Substitutions in a nanobody against a Paenibacillus DUF1292 protein

The target is a DUF1292 domain-containing protein from Paenibacillus.

Target sequence: MIAYGGTELKELRFERMEARIEPRDEQWIDVEVRFRLADGSVPPEGFEELSALLICTHDGEIFDIVPQDEGRDCEFRFTESEKQQLRSFYEREVRHRIG

Starting nanobody, numbered sequentially rather than by an antibody scheme: ELQLVESGGGLVQAGGSLTVSCAASGFTIRYNFMGWSRQAPGKERELVAAINTDGLTNYADTVKGRFTISRDNAKNTLYLQMNSLKPEDTAMYYCAKRYKYGSGPKYYWGQGTQVTVSG

In silico complex, binder last:
């Protein structure tokens, strides 16, 4: 994870990912992804409950992947490696559930 | 407090070009999901352009290839460049910040700027 303003953090490894698809709004489908952190990965200091929000188009394309703390936006972003872990999980386990 | 102030709307001839702007305050647009929506009289609001937290863009099919969303992080300002304008582009154009708080998405909207395209 990377803080806004560019402080480098260690790469997180995700495991046991589970998704919840939220009710559609007119433009987007939100997908909440919960997980455990693997390989001694630790979230940035001050996080209570790290999760991921995937913001998808109605045809199931991922438009955005952002971290959340207790289901709220935070001033952090995922690295490309972390996004790819979430993207791979989404394509494998979640996308077929988007109508 | 969060504020979004749209400007740059006006009257333009069909085939013409126009840029609308959105000055943001109370937050930094650089890493935020931002967008432009429009609403014509008697019609539902339509998302026309979005820019994600990494700067990737998405466009409605009705404007793809004609409209360009961009942002200037130093000015904390979002833009919509509109080319090859058509009468059906006539609408109030709204800047939006999309954010997540609890179980549903939320939008913070500006007051809008009117774009009128004459034939």
């Amino acid at each position: 994870m990377i803080a806004y303003g560019g402080t480098e953090l260690k790469e997180l490894r995700f495991e046991r990912m589970e998704a919840r698809i939220e009710p559609r709004d007119e433009q987007w489908i939100d997908v909440e992804v919960r997980f455990r952190l693997a390989d001694g990965s630790v979230p940035p200091e001050g996080f209570e409950e790290l999760s991921a929000l995937l913001i998808c188009t109605h045809d199931g394309e991922i438009f955005d992947i952002v971290p959340q703390d207790e289901g709220r936006d935070c001033e952090f972003r995922f690295t490309e490696s972390e996004k790819q872990q979430l993207r791979s999980f989404y394509e494998r386990e979640v996308r077929h559930r988007i109508g | 407090e969060l504020q979004l102030v749209e400007s740059g709307g006006g009257l333009v001839q069909a085939g013409g070009s126009l840029t609308v702007s959105c000055a943001a305050s109370g937050f930094t647009i650089r890493y935020n999901f931002m967008g432009w929506s429009r609403q014509a009289p008697g019609k539902e609001r339509e998302l026309v352009a979005a820019i994600n937290t990494d700067g990737l863009t998405n466009y409605a099919d009705t404007v793809k290839g004609r409209f360009t969303i961009s942002r200037d992080n130093a000015k904390n300002t979002l833009y919509l460049q509109m080319n090859s304008l058509k009468p059906e582009d006539t609408a109030m154009y709204y800047c939006a910040k999309r954010y997540k708080y609890g179980s549903g998405p939320k939008y913070y909207w500006g007051q809008g700027t009117q774009v009128t395209v004459s034939g």

Every structure and every effect described here is computed rather than measured.

What does A50L/S103D do to the starting nanobody's affinity for the target? Predicted affinity decreases, so the starting design remains the running best. Leucine at framework position 50 lies against target W28 and F63, as alanine does, but binder L47 and N58 lose contact with W28, which suggests crowding. In CDR3, position 103 merely goes from grazing target E22 to grazing R24. Either substitution could be responsible.

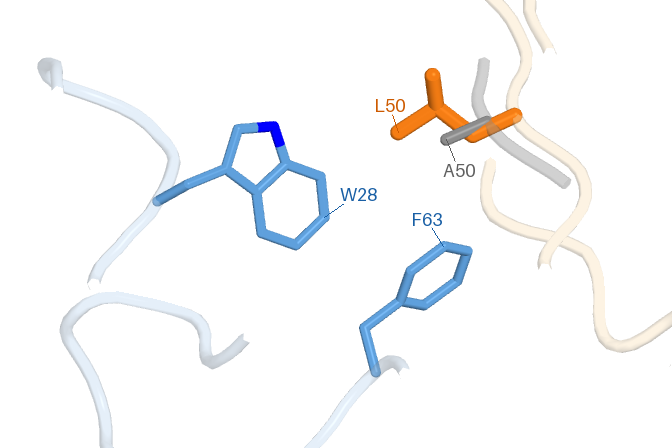
A50L beside target W28 and F63, with the old side chain gray, the new one orange and the target's residues blue. Here and below, any dashes link polar atoms that lie close in one sampled model; a bond that most other predictions lack is treated as absent in the text.

Does D54H/T57K retain, exceed or fall short of the binding of the running best? It is predicted to fall far short. In CDR2, histidine replaces the salt bridge from binder D54 to target K83 with a hydrogen bond, while position 57 only brushes target F63 either way. The pose shifts, and binder T53 loses part of its hold on target D64. The missing charge pair is a plausible cause.

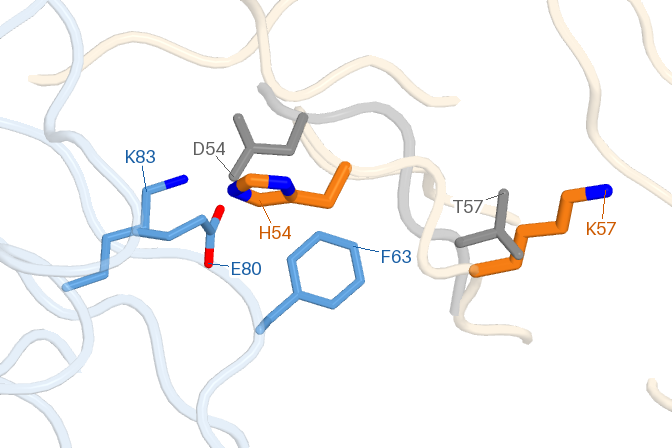
D54H/T57K with target F63, E80 and K83.

Does T53L/Y101D leave the target bound more firmly? Yes, more firmly in the prediction, and this candidate becomes the running best. Binder position 53 gives up hydrogen bonding to target D64 and packing against D64 and V66, and leans on target R77 instead. In CDR3, position 101 trades packing against target R72 for a backbone hydrogen bond to it. An acid may suit that arginine's surroundings, but the two substitutions cannot be judged separately.

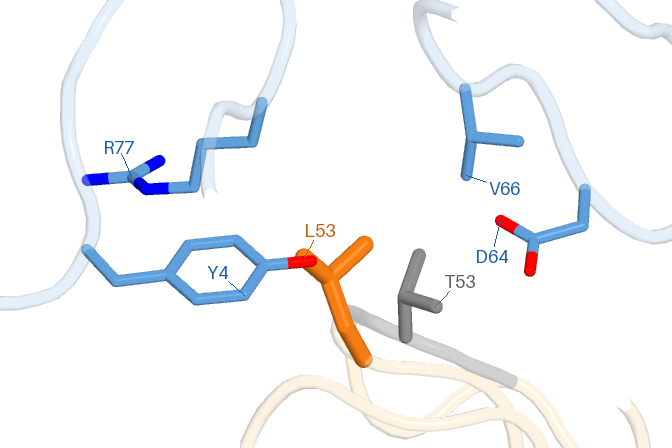
T53L with target Y4, D64, V66 and R77.

Is D54N/L56T predicted to improve on the running best? No, it is a large step backward. In the running best, binder D54 pairs with target K83 and binder L56 rests against target F63. The candidate has no reliable pose, so its contacts cannot be read. Removing a charge and a hydrophobic contact together may leave CDR2 poorly anchored.

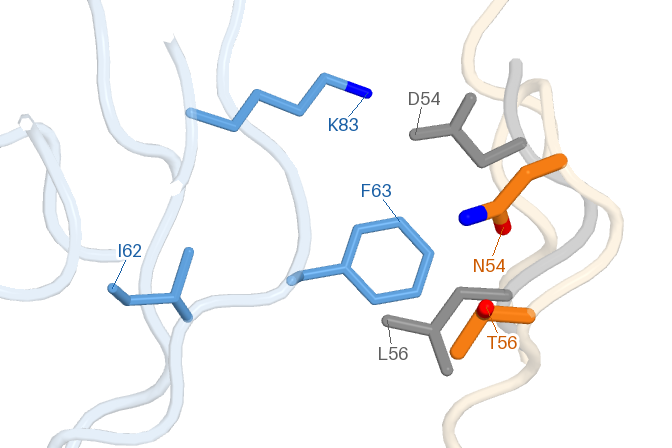
D54N/L56T with target I62, F63 and K83.

Is N58I/R98N enhancing, neutral or detrimental to modelled affinity? Detrimental. Isoleucine at binder position 58 keeps the contacts with target W28 and F63. In CDR3, binder R98 forms a salt bridge with target D30 and reaches I55, whereas the shorter, neutral asparagine offers a hydrogen bond to target R24. The contacts make position 98 the likelier source of the loss.

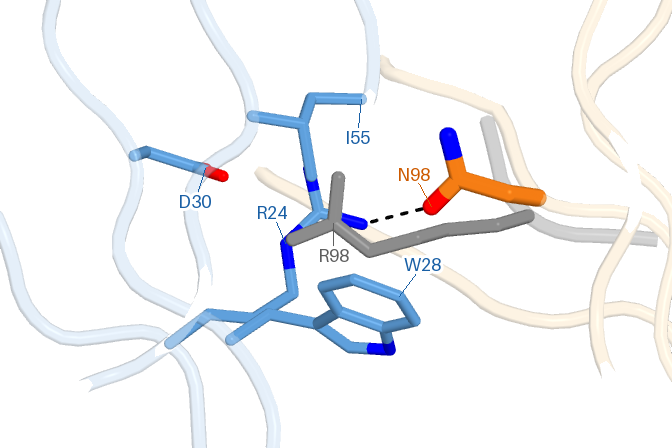
R98N with target R24, W28, D30 and I55.

How does F33R/R98L affect affinity? Computed affinity decreases. In CDR1, binder F33 nestles among target W28, I55 and F63. Arginine there loses W28 but forms salt bridges with target D64 and D73, while coming close to the like-charged R24. Leucine at binder position 98 makes no lasting contact. The new charge pairs apparently do not repay the combined loss of the aromatic ring and the bridge to target D30.

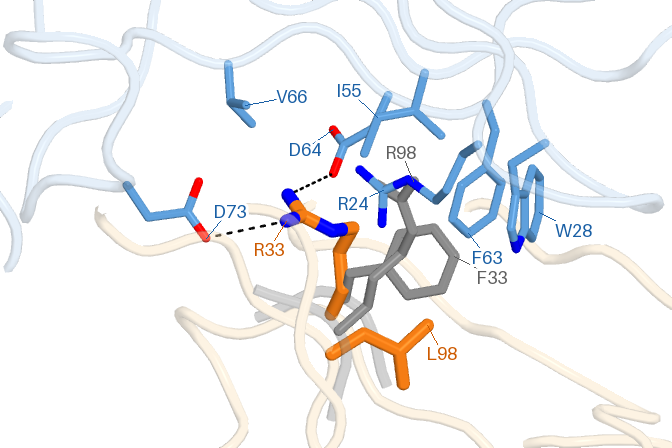
F33R/R98L with target R24, W28, I55, F63, D64 and D73.

Does D54N/Y107F match the running best, exceed it or fall short? Its predicted binding falls far short. Asparagine is about the size of aspartate but uncharged, and at binder position 54 it only skims target E80 and K83, with no salt bridge. Position 107 in CDR3 loses its faint contact with target D25 and W28. Large losses keep accompanying replacement of binder D54, which implicates its charge, although it never changes alone.

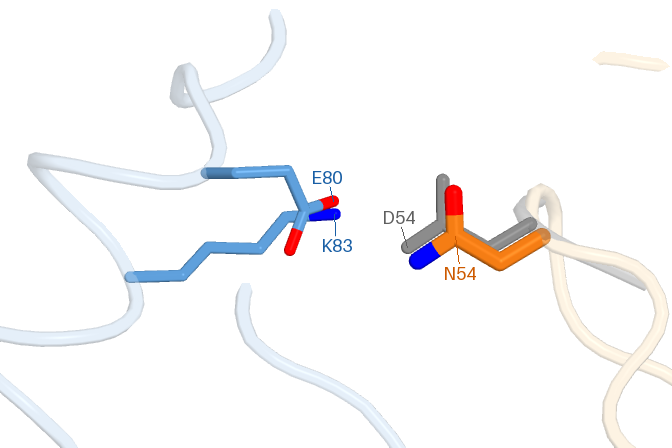
D54N with target E80 and K83.

Would T57L hold the target more firmly than the running best does? No, it is predicted to hold about as firmly, and it is not carried forward. Threonine and leucine both just brush target F63, so this CDR2 side chain seems poorly placed to use extra hydrophobic surface.

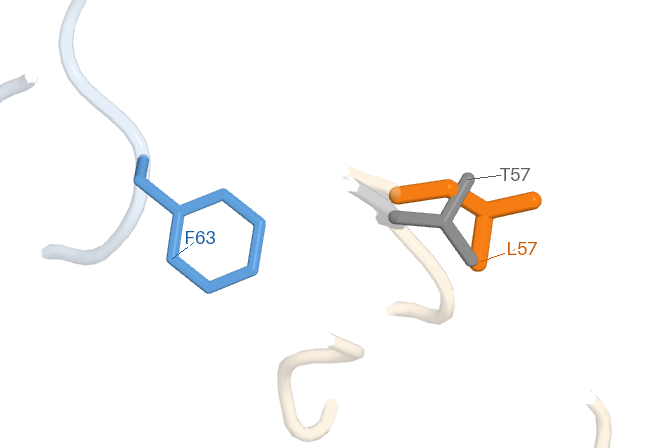
T57L with target F63.

Should we expect K100N to be an improvement? Yes, it is a predicted improvement and becomes the running best. This CDR3 position loses its salt bridge to target D30 and its packing against the target's L53, yet keeps its backbone hydrogen bonds with target D73. Binder D101 also loses its hydrogen bond to target R72. These losses do not explain the gain. Perhaps lysine adds little where binder R98 already pairs with target D30.

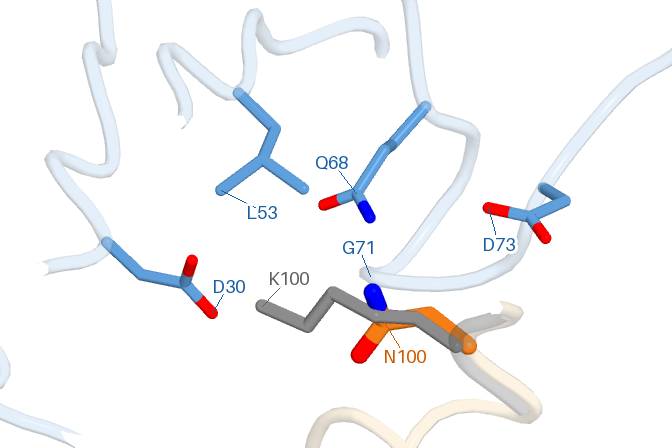
K100N with target D30, L53, Q68, G71 and D73.

How would you classify L56Y: enhancing, neutral or detrimental? Neutral for predicted affinity, so leucine stays. Binder L56 in CDR2 sits against target F63, whereas tyrosine scarcely meets it. The aromatic ring finds no new partner, and loosening this contact appears to cost little.

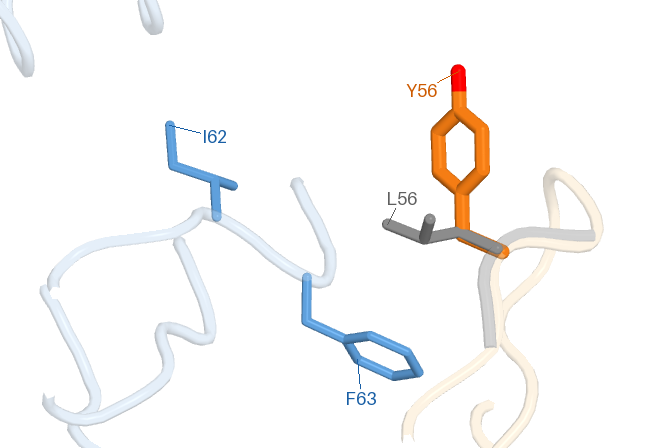
L56Y with target I62 and F63.

What happens to affinity with N52S/L53T? Predicted affinity increases, and both substitutions enter the running best. Serine at binder position 52 keeps asparagine's hydrogen bond to the backbone of target F63 and its packing against F63 and D64. Threonine, back at position 53, leaves target R77 and again hydrogen bonds to D64 through both backbone and side chain. Binder L47 and A50 regain contact with target Q27 and W28, respectively. Small hydroxyl side chains seem to suit this strand, though neither substitution can take sole credit.

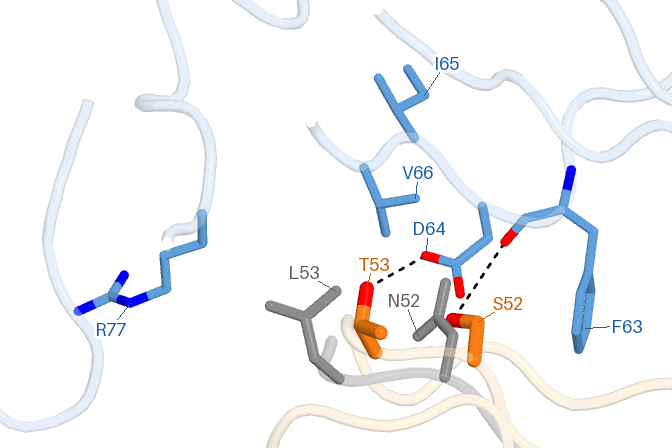
N52S/L53T with target F63, D64, I65, V66 and R77.

Does I29V/P105A retain the binding of the running best, exceed it or fall short? It roughly retains it in the prediction, and the running best is unchanged. Binder position 29 in CDR1 has no persistent target contact with either side chain. In CDR3, P105 lies against target R24, while alanine only grazes R24 and D30. That packing appears dispensable.

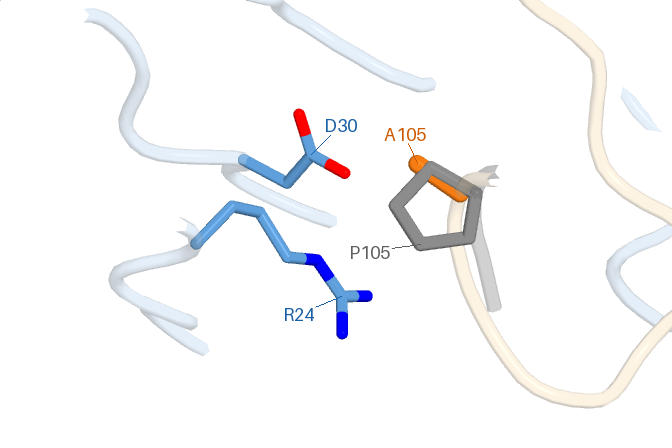
P105A with target R24 and D30.

Is the target bound more firmly with S52D? No, far less firmly, as modelled. Aspartate still touches target F63 and D64, but it loses the hydrogen bond to the F63 backbone and brings a negative charge next to D64. Binder T53 also loses its backbone hydrogen bond to target D64. Repulsion and disrupted hydrogen bonding probably both contribute.

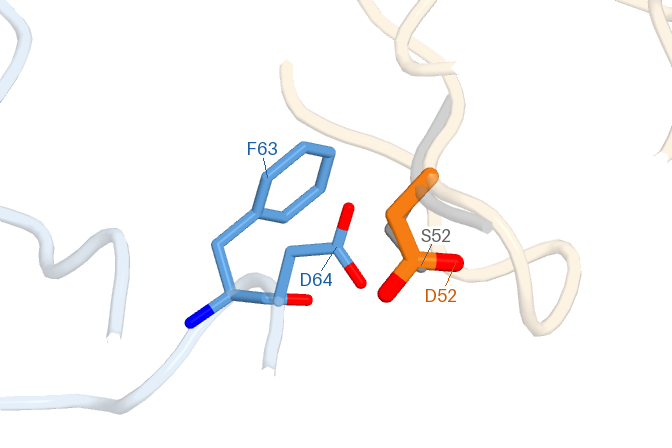
S52D with target F63 and D64.

Is P105A on its own predicted to be an improvement? No, it is roughly equal, and proline stays. Alanine again exchanges packing against target R24 for glancing contact with R24 and D30. With no second substitution to mask an effect, this supports the view that the proline ring contributes little.

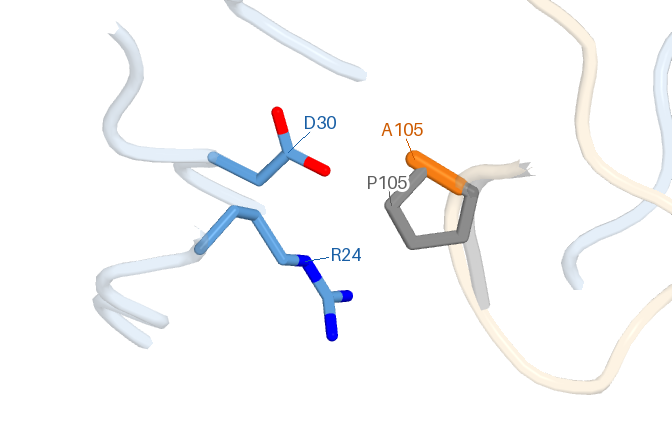
P105A beside target R24 and D30.

Is the effect of S52K enhancing, neutral or detrimental? Strongly detrimental to predicted affinity. Lysine keeps the hydrogen bond to the backbone of target F63 and the packing against F63 and D64, but forms no salt bridge with D64. Meanwhile binder T53 loses its backbone hydrogen bond and packing with that aspartate. Since both charges at position 52 disturb T53, the site probably needs a small, neutral residue that lets its neighbour settle.

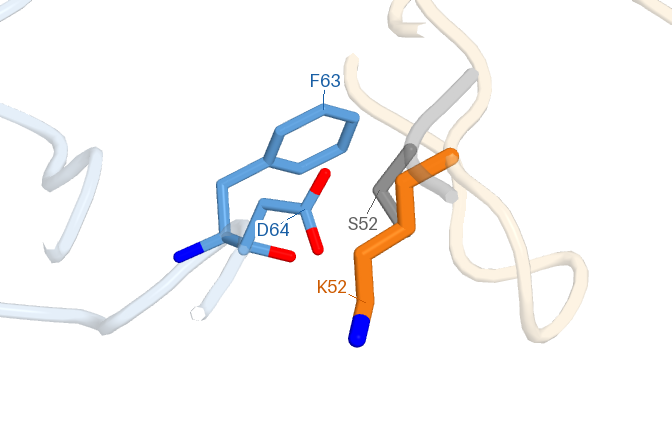
S52K with target F63 and D64.

What effect does P105D have on affinity? None is discernible in the prediction, and the running best stands. Aspartate keeps the packing against target R24 and adds a salt bridge to it, but also sits near the like-charged target D30. Binder R98 switches its salt bridge from target D30 to D73, and binder G102 loses its backbone hydrogen bond with target G71. The gains and losses may cancel.

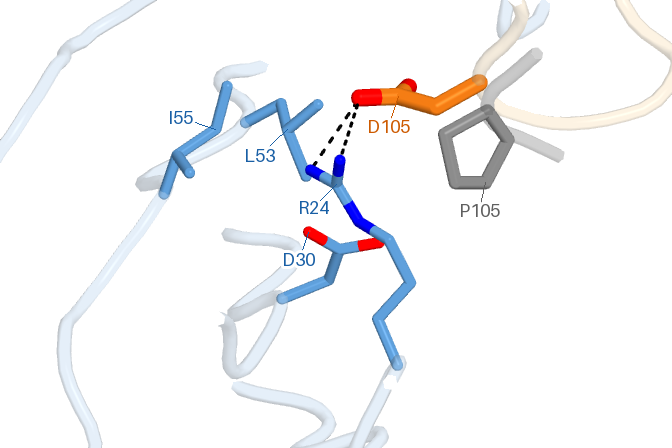
P105D with target R24, D30, L53 and I55.

The best design overall carries N52S/K100N/Y101D, with threonine restored at position 53, and is predicted to bind far better than the starting nanobody.

Its sequence: ELQLVESGGGLVQAGGSLTVSCAASGFTIRYNFMGWSRQAPGKERELVAAISTDGLTNYADTVKGRFTISRDNAKNTLYLQMNSLKPEDTAMYYCAKRYNDGSGPKYYWGQGTQVTVSG

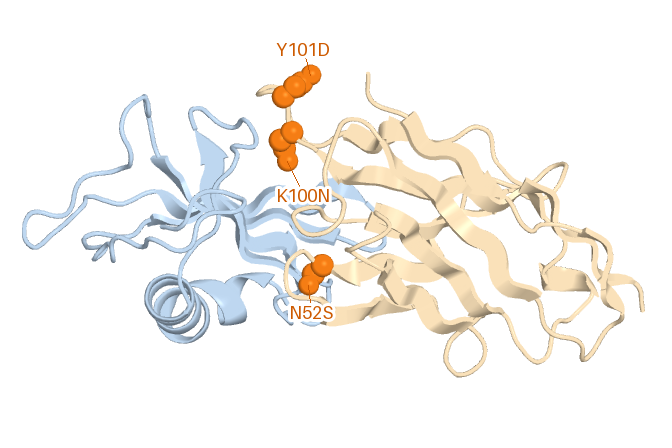
The whole final complex, with the target pale blue, the binder pale orange and the side chains of N52S/K100N/Y101D as orange spheres.

So what does this target want from a binder? The predictions favor covering target W28, I55 and F63 with an aromatic residue at binder position 33, supported by L47, a small A50, L56 and N58. At target F63 and D64, they favor small, neutral hydrogen-bonding side chains, as in binder S52 and T53, followed by an acid at 54 to meet target K83. In CDR3, they favor arginine at 98 facing target D30, and asparagine over lysine at 100, with the backbones of binder 100 and 102 bonding to target D73 and G71. Aspartate at binder position 101 accompanies a gain, though its role, like those of positions 33, 50, 53, 54 and 98, is inferred from paired substitutions.

The predictions argue against either charge at binder position 52 and, less directly, against removing the charges at 54 and 98, putting arginine at 33 or adding bulk at 50. Tyrosine at 56, leucine at 57, valine at 29 and alanine or aspartate at 105 make little computed difference. An extra salt bridge is no guarantee of better predicted binding, so each substitution is best judged together with what happens to its neighbours' contacts.